Side-chain swaps in a minibinder against a peptidase A2 domain-containing protein

The target is a peptidase A2 domain-containing protein from a Chloroflexota bacterium.

Target sequence: MYRFDNVSKPPAPYLAVVVRHPHTRAEIRIAAKLDTGAAKSVIPSSVVATLNLETMGSLSARGFNQAIDTYPVYYVELEVADLKLPMLPVIALPRQDMLLGRDILNYFIITLDGKAGAFEMHDP

Starting binder: QEEFEFKLNFKPSKAGLKSLKKLIKFMKKNIEEFKKKDGKRYPLYFENMKEFLEALEKKFKELEKELKELKKKKKKQ

All structures and effects described here come from computation, not from experiment.

The first variant is p.Lys7Arg + p.Phe26Asp. In the starting binder, the initial parent, strand residue Lys7 pairs its backbone with target Ser58, and Phe26 in the first helix rests on target Pro22, His23 and Met87. Predicted affinity falls sharply, and no reliable complex emerges. Lost aromatic packing could be responsible, but so could the arginine.

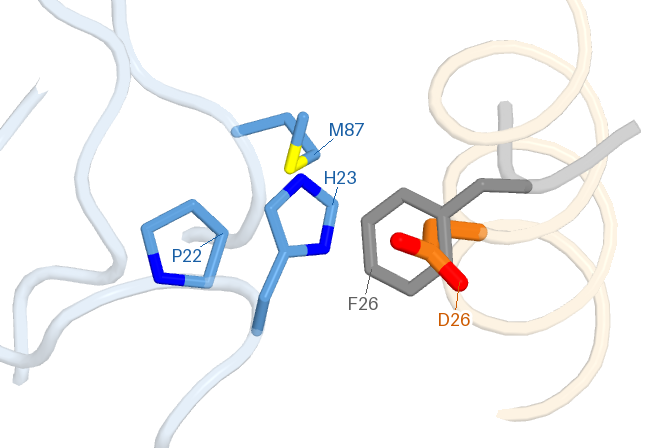
The p.Phe26Asp swap beside target Pro22, His23 and Met87, with the old side chain gray, the new one orange and target residues blue. The close-ups each come from a single predicted structure, whose polar contacts are dashed; only those that persist from model to model count as bonds in the text.

Next comes p.Glu3Gln + p.Met27Glu + p.Tyr42Lys + p.Leu44His. Binder Met27 contacts target Met87, and loop residue Tyr42 meets target Leu83, Tyr107 and Asp123; binder Glu3 and Leu44 only graze the surface. This is a far poorer predicted binder, with no dependable placement. Putting charges against largely hydrophobic patches is a plausible cause.

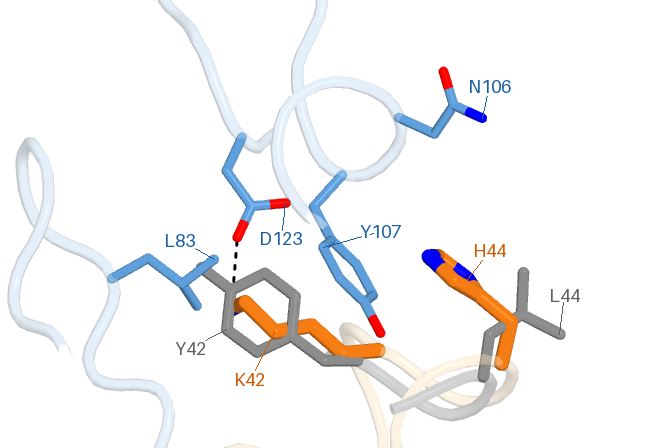
The p.Tyr42Lys + p.Leu44His swaps near target Leu83, Tyr107 and Asp123.

In p.Ser19Gln + p.Phe26Asp + p.Tyr42Met + p.Asn48Asp, the same two aromatics change along with helix residues Ser19, which has no steady partner, and Asn48, which brushes target Tyr107. The set is predicted to improve binding and becomes the parent. Binder Gln19, Asp26 and Asp48 hydrogen-bond to the target's Thr55 backbone, His23 and Tyr107 respectively, while Met42 keeps the tyrosine's packing. The binder also shifts, so its Lys7 now pairs with target Ser60. The new polar contacts probably help, though no single swap can be credited. Evidently Asp26 is acceptable in this company.

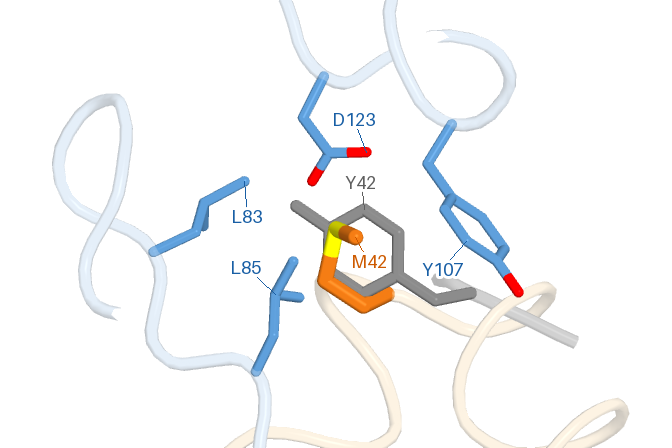
The p.Tyr42Met swap among target Leu83, Leu85, Tyr107 and Asp123.

Variant p.Glu5Gln + p.Leu23Pro alters a strand residue paired with target Arg62 and a first-helix leucine lying on target Tyr75. It is expected to reduce affinity greatly, and the binding mode becomes uncertain. Proline lacks the backbone NH that a helix needs, making it the likelier culprit.

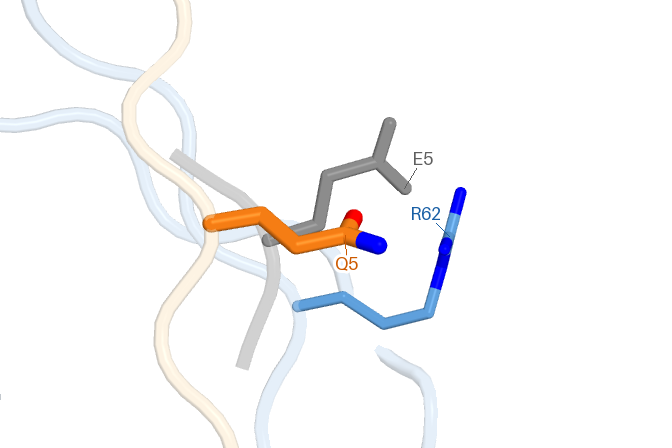
The p.Glu5Gln swap near target Arg62, overlaid on the parent's pose.

With p.Glu3Asp + p.Phe4Tyr + p.Lys7Arg + p.Met42Ile, the swaps reach two loop residues beside target Arg62, the lysine paired with target Ser60, and the methionine on target Leu83, Tyr107 and Asp123. Predicted affinity falls steeply. No trustworthy complex is available to show why such conservative swaps cost so much, although Arg7 has now appeared in two large losses.

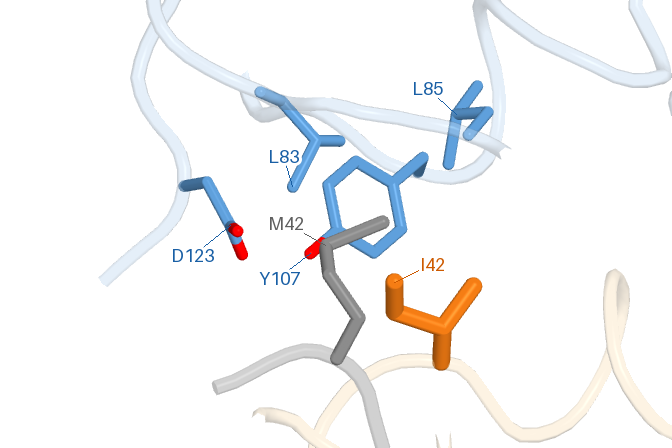
The p.Met42Ile swap beside target Leu83, Leu85, Tyr107 and Asp123.

The pair p.Leu8Phe + p.Phe10Glu replaces a strand leucine touching target Leu59 and a loop phenylalanine covering target Met56 and Gly57. It is predicted to impair binding severely, leaving the binder without a clear position. Glutamate is probably a poor cover for that methionine, and the added ring may crowd the paired strands.

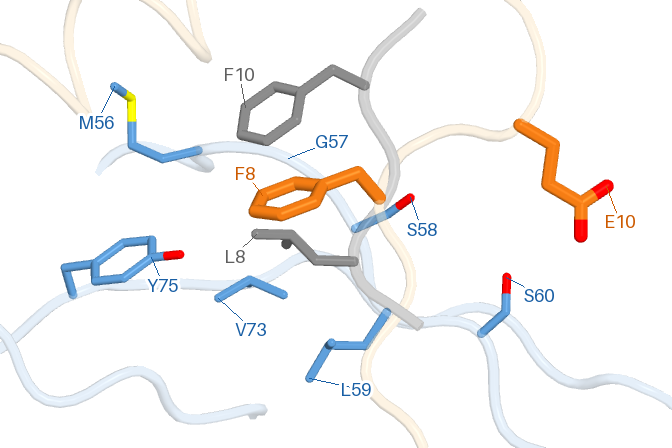
The p.Leu8Phe + p.Phe10Glu swaps on the parent's pose, near target Met56, Gly57 and Leu59.

In p.Phe6Trp + p.Tyr45Met, two aromatics change. Binder Phe6 touches target Ala39, Lys40 and Ala61. Tyr45, in the second helix, lies against target Leu85, Pro86 and Tyr107 and hydrogen-bonds to the proline's backbone. The result is a much poorer predicted binder with no convincing complex. Methionine has neither ring nor hydroxyl, which may explain it, though tryptophan's bulk could contribute.

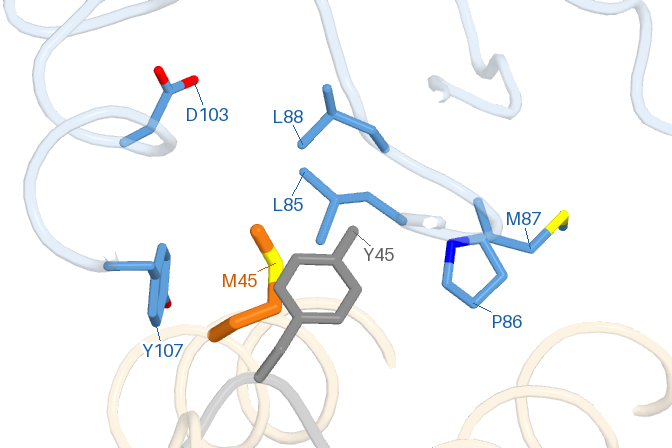
The p.Tyr45Met swap near target Leu85, Pro86 and Tyr107.

Variant p.Phe6Val + p.Lys22Arg changes that strand phenylalanine and a first-helix lysine that hydrogen-bonds to target His23 and leans on target Met56. Predicted affinity is about unchanged, so the parent stays. Binder Val6 touches target Leu59, and Arg22 keeps the methionine contact while forming a salt bridge with target Glu54. Either the old contacts matter little or the new ones compensate.

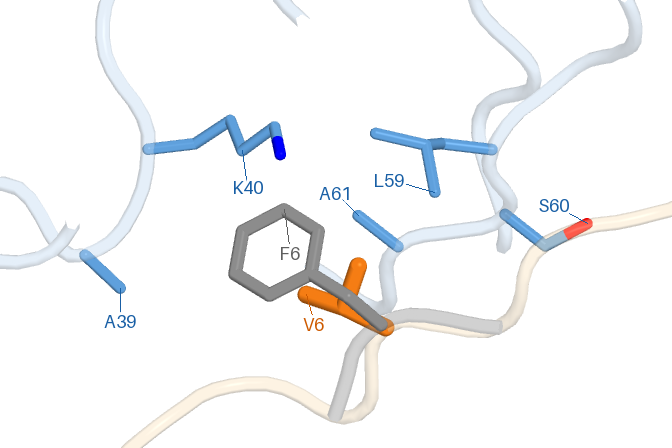
The p.Phe6Val swap with target Ala39, Lys40, Leu59 and Ala61.

The swaps p.Phe6Pro + p.Tyr45Thr revisit the rings lying against target Ala61 and Pro86, respectively. Predicted affinity falls a long way, and the binder cannot be placed reliably. Proline may distort the strand, and threonine is probably too short to reach the tyrosine's partners.

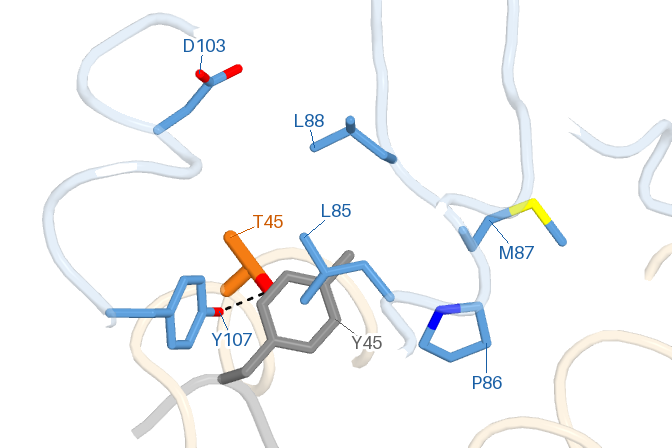
The p.Tyr45Thr swap near target Leu85, Pro86 and Tyr107.

Next is p.Asn9Ile + p.Lys22Ala. Binder Asn9 pairs its backbone with target Ser58 and also hydrogen-bonds to target Ser60, while Lys22 engages target His23 and Met56. Predicted binding holds about level, and the parent is kept. Binder Ile9 preserves only the backbone pairing, and Ala22 hardly reaches the target, so both side-chain hydrogen bonds seem dispensable.

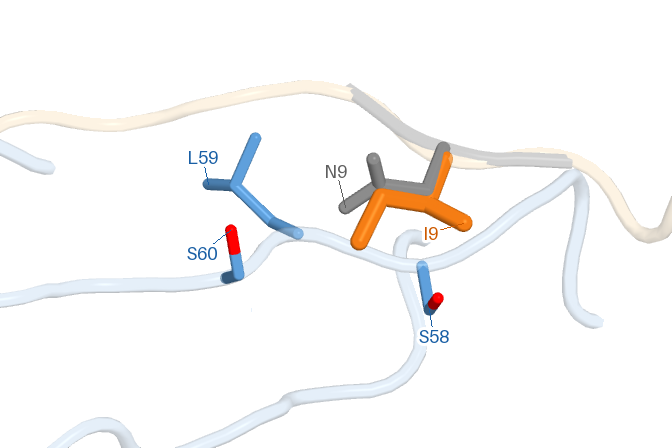
The p.Asn9Ile swap alongside target Ser58, Leu59 and Ser60.

Variant p.Lys22Phe + p.Leu23Tyr + p.Leu44Trp + p.Phe52Trp involves both helices. Binder Lys22 meets target His23 and Met56, Leu23 and Phe52 share target Tyr75, and Leu44 touches target Tyr107. The combination is expected to reduce affinity heavily and gives no credible complex. These surfaces may lack room for so many larger side chains at once.

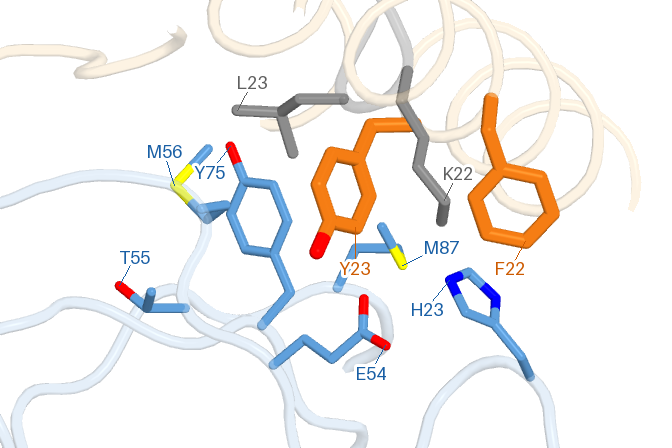
The p.Lys22Phe + p.Leu23Tyr swaps near target His23, Met56 and Tyr75.

In p.Gln1His + p.Phe4Val + p.Met42Phe + p.Asp48His, the outgoing residues touch, in order, target Phe64, Arg62, the patch around Leu83, and Tyr107. This is a comparable predicted binder and is not carried forward. Binder Phe42 additionally reaches target Phe108, and His48 keeps the hydrogen bond to target Tyr107. The N-terminal contacts fade and binder Tyr45 lets go of target Pro86, so gains and losses may cancel.

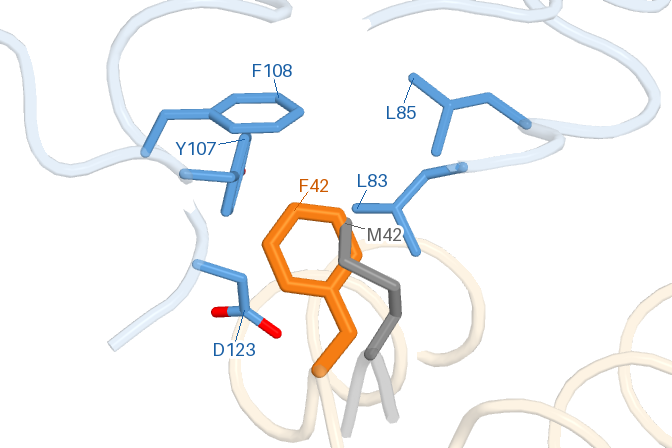
The p.Met42Phe swap among target Leu83, Tyr107, Phe108 and Asp123.

Then comes p.Glu3Asp + p.Asn30Phe + p.Phe34Ala + p.Met42His. Binder Glu3 skims target Arg62, first-helix Asn30 and Phe34 both contact target Pro86, and Met42 covers the target's Leu83 patch. Predicted affinity falls markedly, with no well-defined complex. Stripping a ring from the proline and making binder position 42 more polar could both weaken hydrophobic packing.

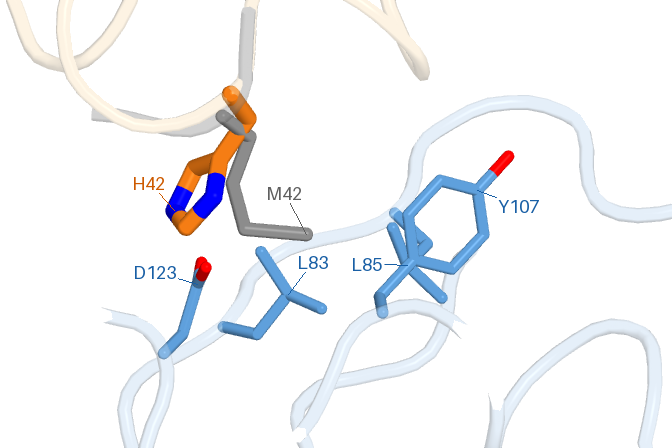
The p.Met42His swap beside target Leu83, Leu85, Tyr107 and Asp123.

The pair p.Glu5Ser + p.Phe52Glu changes the strand residue paired with target Arg62 and the second-helix ring resting on target Tyr75. Predicted affinity rises, and this variant becomes the parent. Binder Glu52 now hydrogen-bonds to that tyrosine, whereas Ser5 makes only glancing contact. A carboxylate suits a tyrosine hydroxyl, so the new bond is a plausible source of the gain, although the swaps are not tested separately.

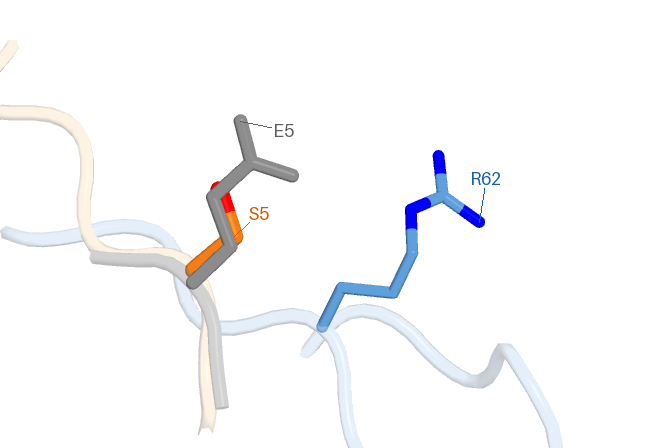
The p.Glu5Ser swap near target Arg62.

Variant p.Leu44Tyr + p.Glu52Leu replaces the leucine against target Tyr107 and the glutamate bonded to target Tyr75. It is predicted to impair binding strongly, and no reliable arrangement is found. Leucine cannot make the glutamate's hydrogen bond, but earlier parents manage without it, so crowding by binder Tyr44 may also matter.

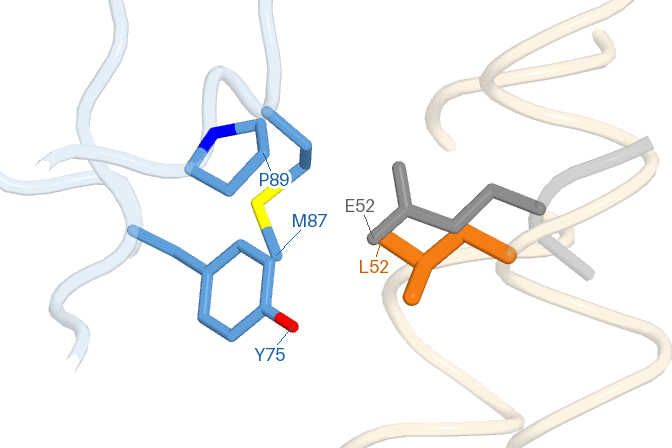
The p.Glu52Leu swap with target Tyr75, Met87 and Pro89.

In p.Phe6Gly + p.Lys7Leu + p.Phe34Met + p.Leu44Ile, the strand gives up a ring touching target Ala39, Lys40, Leu59 and Ala61 and the lysine paired with target Ser60; the helix residues face target Pro86 and Tyr107. Predicted affinity stays much the same, and the parent remains. Binder Met34 and Ile44 preserve the helix contacts, while Gly6 and Leu7 largely disengage. Binder Phe4 settles onto target Lys40, Ala61 and Tyr71, perhaps standing in for the missing ring.

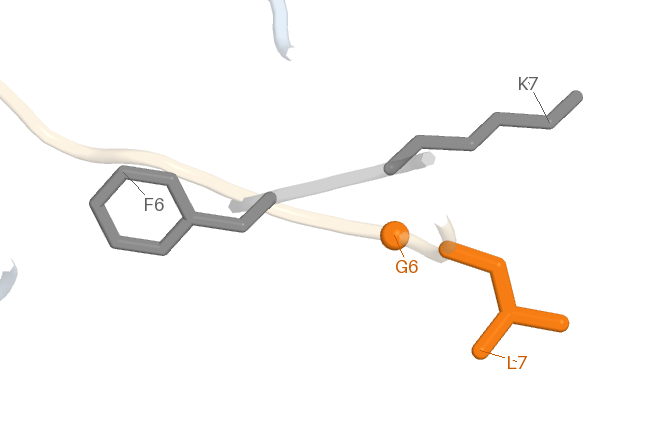
The p.Phe6Gly + p.Lys7Leu swaps, with the parent overlaid on the new pose.

With p.Lys7Arg + p.Met27Phe + p.Leu44Trp + p.Asp48Glu, the swaps affect the partners of target Ser60 and Met87 and two residues on target Tyr107. This is a far poorer predicted binder. Binder Arg7 keeps its backbone pairing, Phe27 adds contact with target Tyr75, and Trp44 and Glu48 still touch target Tyr107, but the aspartate's hydrogen bond is gone. That loss may contribute, yet the contacts do not explain so large a drop.

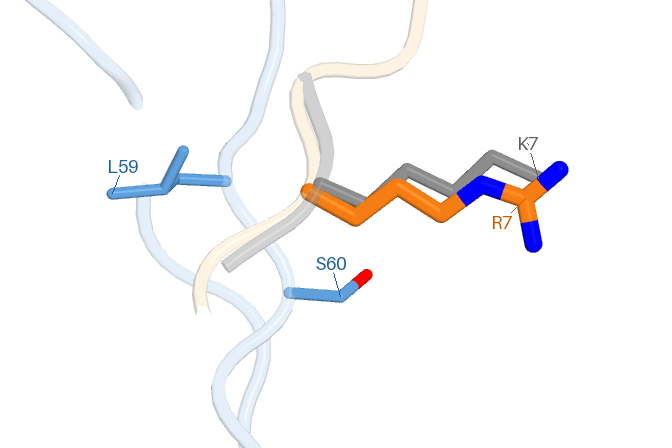
The p.Lys7Arg swap beside target Leu59 and Ser60.

Variant p.Phe6Met + p.Phe10Arg + p.Asn30Phe + p.Glu52His alters the rings by target Ala61 and Met56, the asparagine on target Pro86 and Met87, and the glutamate bonded to target Tyr75. It is expected to reduce affinity substantially. Binder Met6 moves to target Tyr75, Arg10 forms a salt bridge with target Glu54, Phe30 retains only the proline, and His52 meets target Pro89. The salt bridge apparently cannot repay the lost packing and hydrogen bonds.

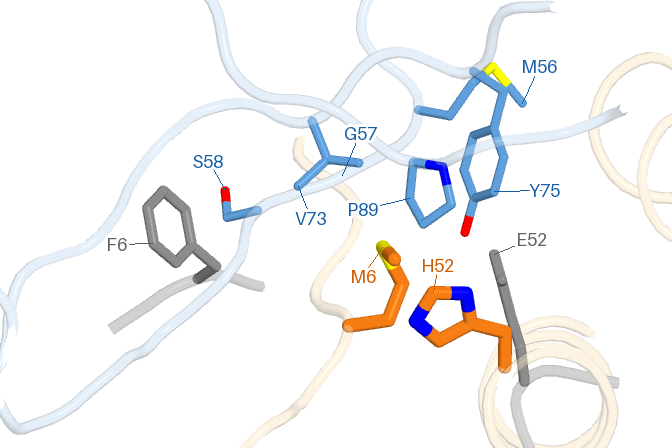
The p.Phe6Met + p.Glu52His swaps near target Val73, Tyr75 and Pro89, with the parent overlaid on the new pose.

In p.Lys7Glu + p.Leu23Phe + p.Asp26Lys + p.Leu44Val, the outgoing lysine pairs with target Ser60, the leucines touch target Tyr75 and Tyr107, and the aspartate hydrogen-bonds to target His23. Predicted affinity falls sharply. Binder Phe23 and Val44 still make contact, but Glu7 loses the pairing, and Lys26 forfeits the hydrogen bond and sits near target Arg25. Repulsion between those positive charges probably adds to the cost.

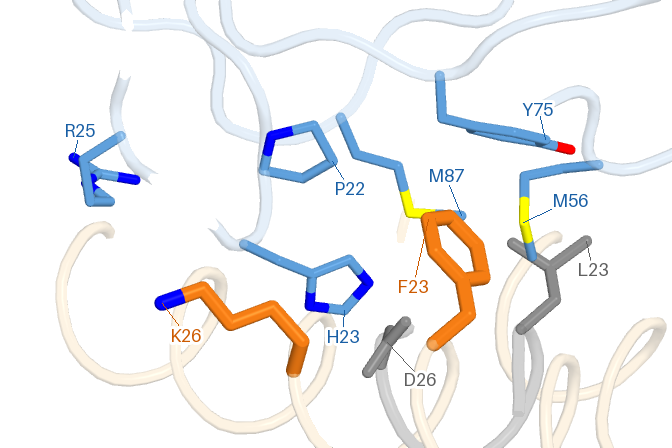
The p.Leu23Phe + p.Asp26Lys swaps near target His23, Arg25, Tyr75 and Met87.

The best design overall is p.Glu5Ser + p.Ser19Gln + p.Phe26Asp + p.Tyr42Met + p.Asn48Asp + p.Phe52Glu, a far better predicted binder than the start, with a confidently modelled interface.

Final binder: QEEFSFKLNFKPSKAGLKQLKKLIKDMKKNIEEFKKKDGKRMPLYFEDMKEELEALEKKFKELEKELKELKKKKKKQ

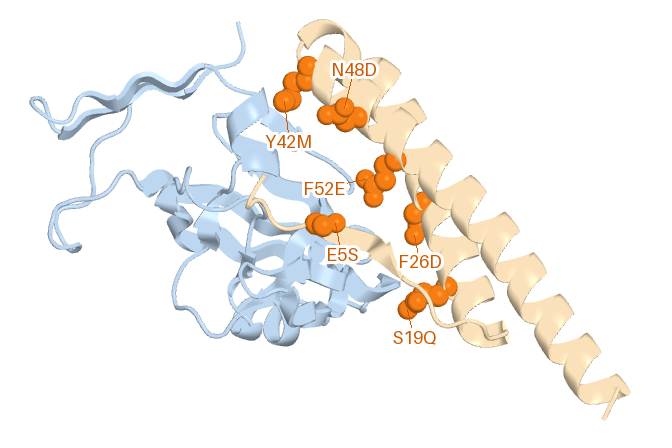
The whole final complex, with the target pale blue, the binder pale orange and side chains that differ from the start as orange spheres.

The predictions favor a binder that pairs its strand, at positions 7 and 9, with target Ser60 and Ser58 and covers the nearby hydrophobic patches. Binder Phe10 covers target Met56, Leu23 and Met27 meet target Tyr75 and Met87, and Tyr45 offers both ring and hydroxyl around target Pro86. Methionine or phenylalanine appears suitable at binder positions 34 and 42, and leucine or isoleucine at 44, while positions 6, 9 and 22 accept quite different side chains. Around this packing, the predictions favor hydrogen-bonding partners: Gln19 for the target backbone, Asp26 for target His23, Asp48 for target Tyr107 and Glu52 for target Tyr75.

Because the swaps always come in groups, the cautions are inferences. The predictions argue against proline in the binder's strand or helix, charges at positions 10, 27 and 42, arginine at 7, lysine at 26, large aromatics at 44, and giving up Tyr45.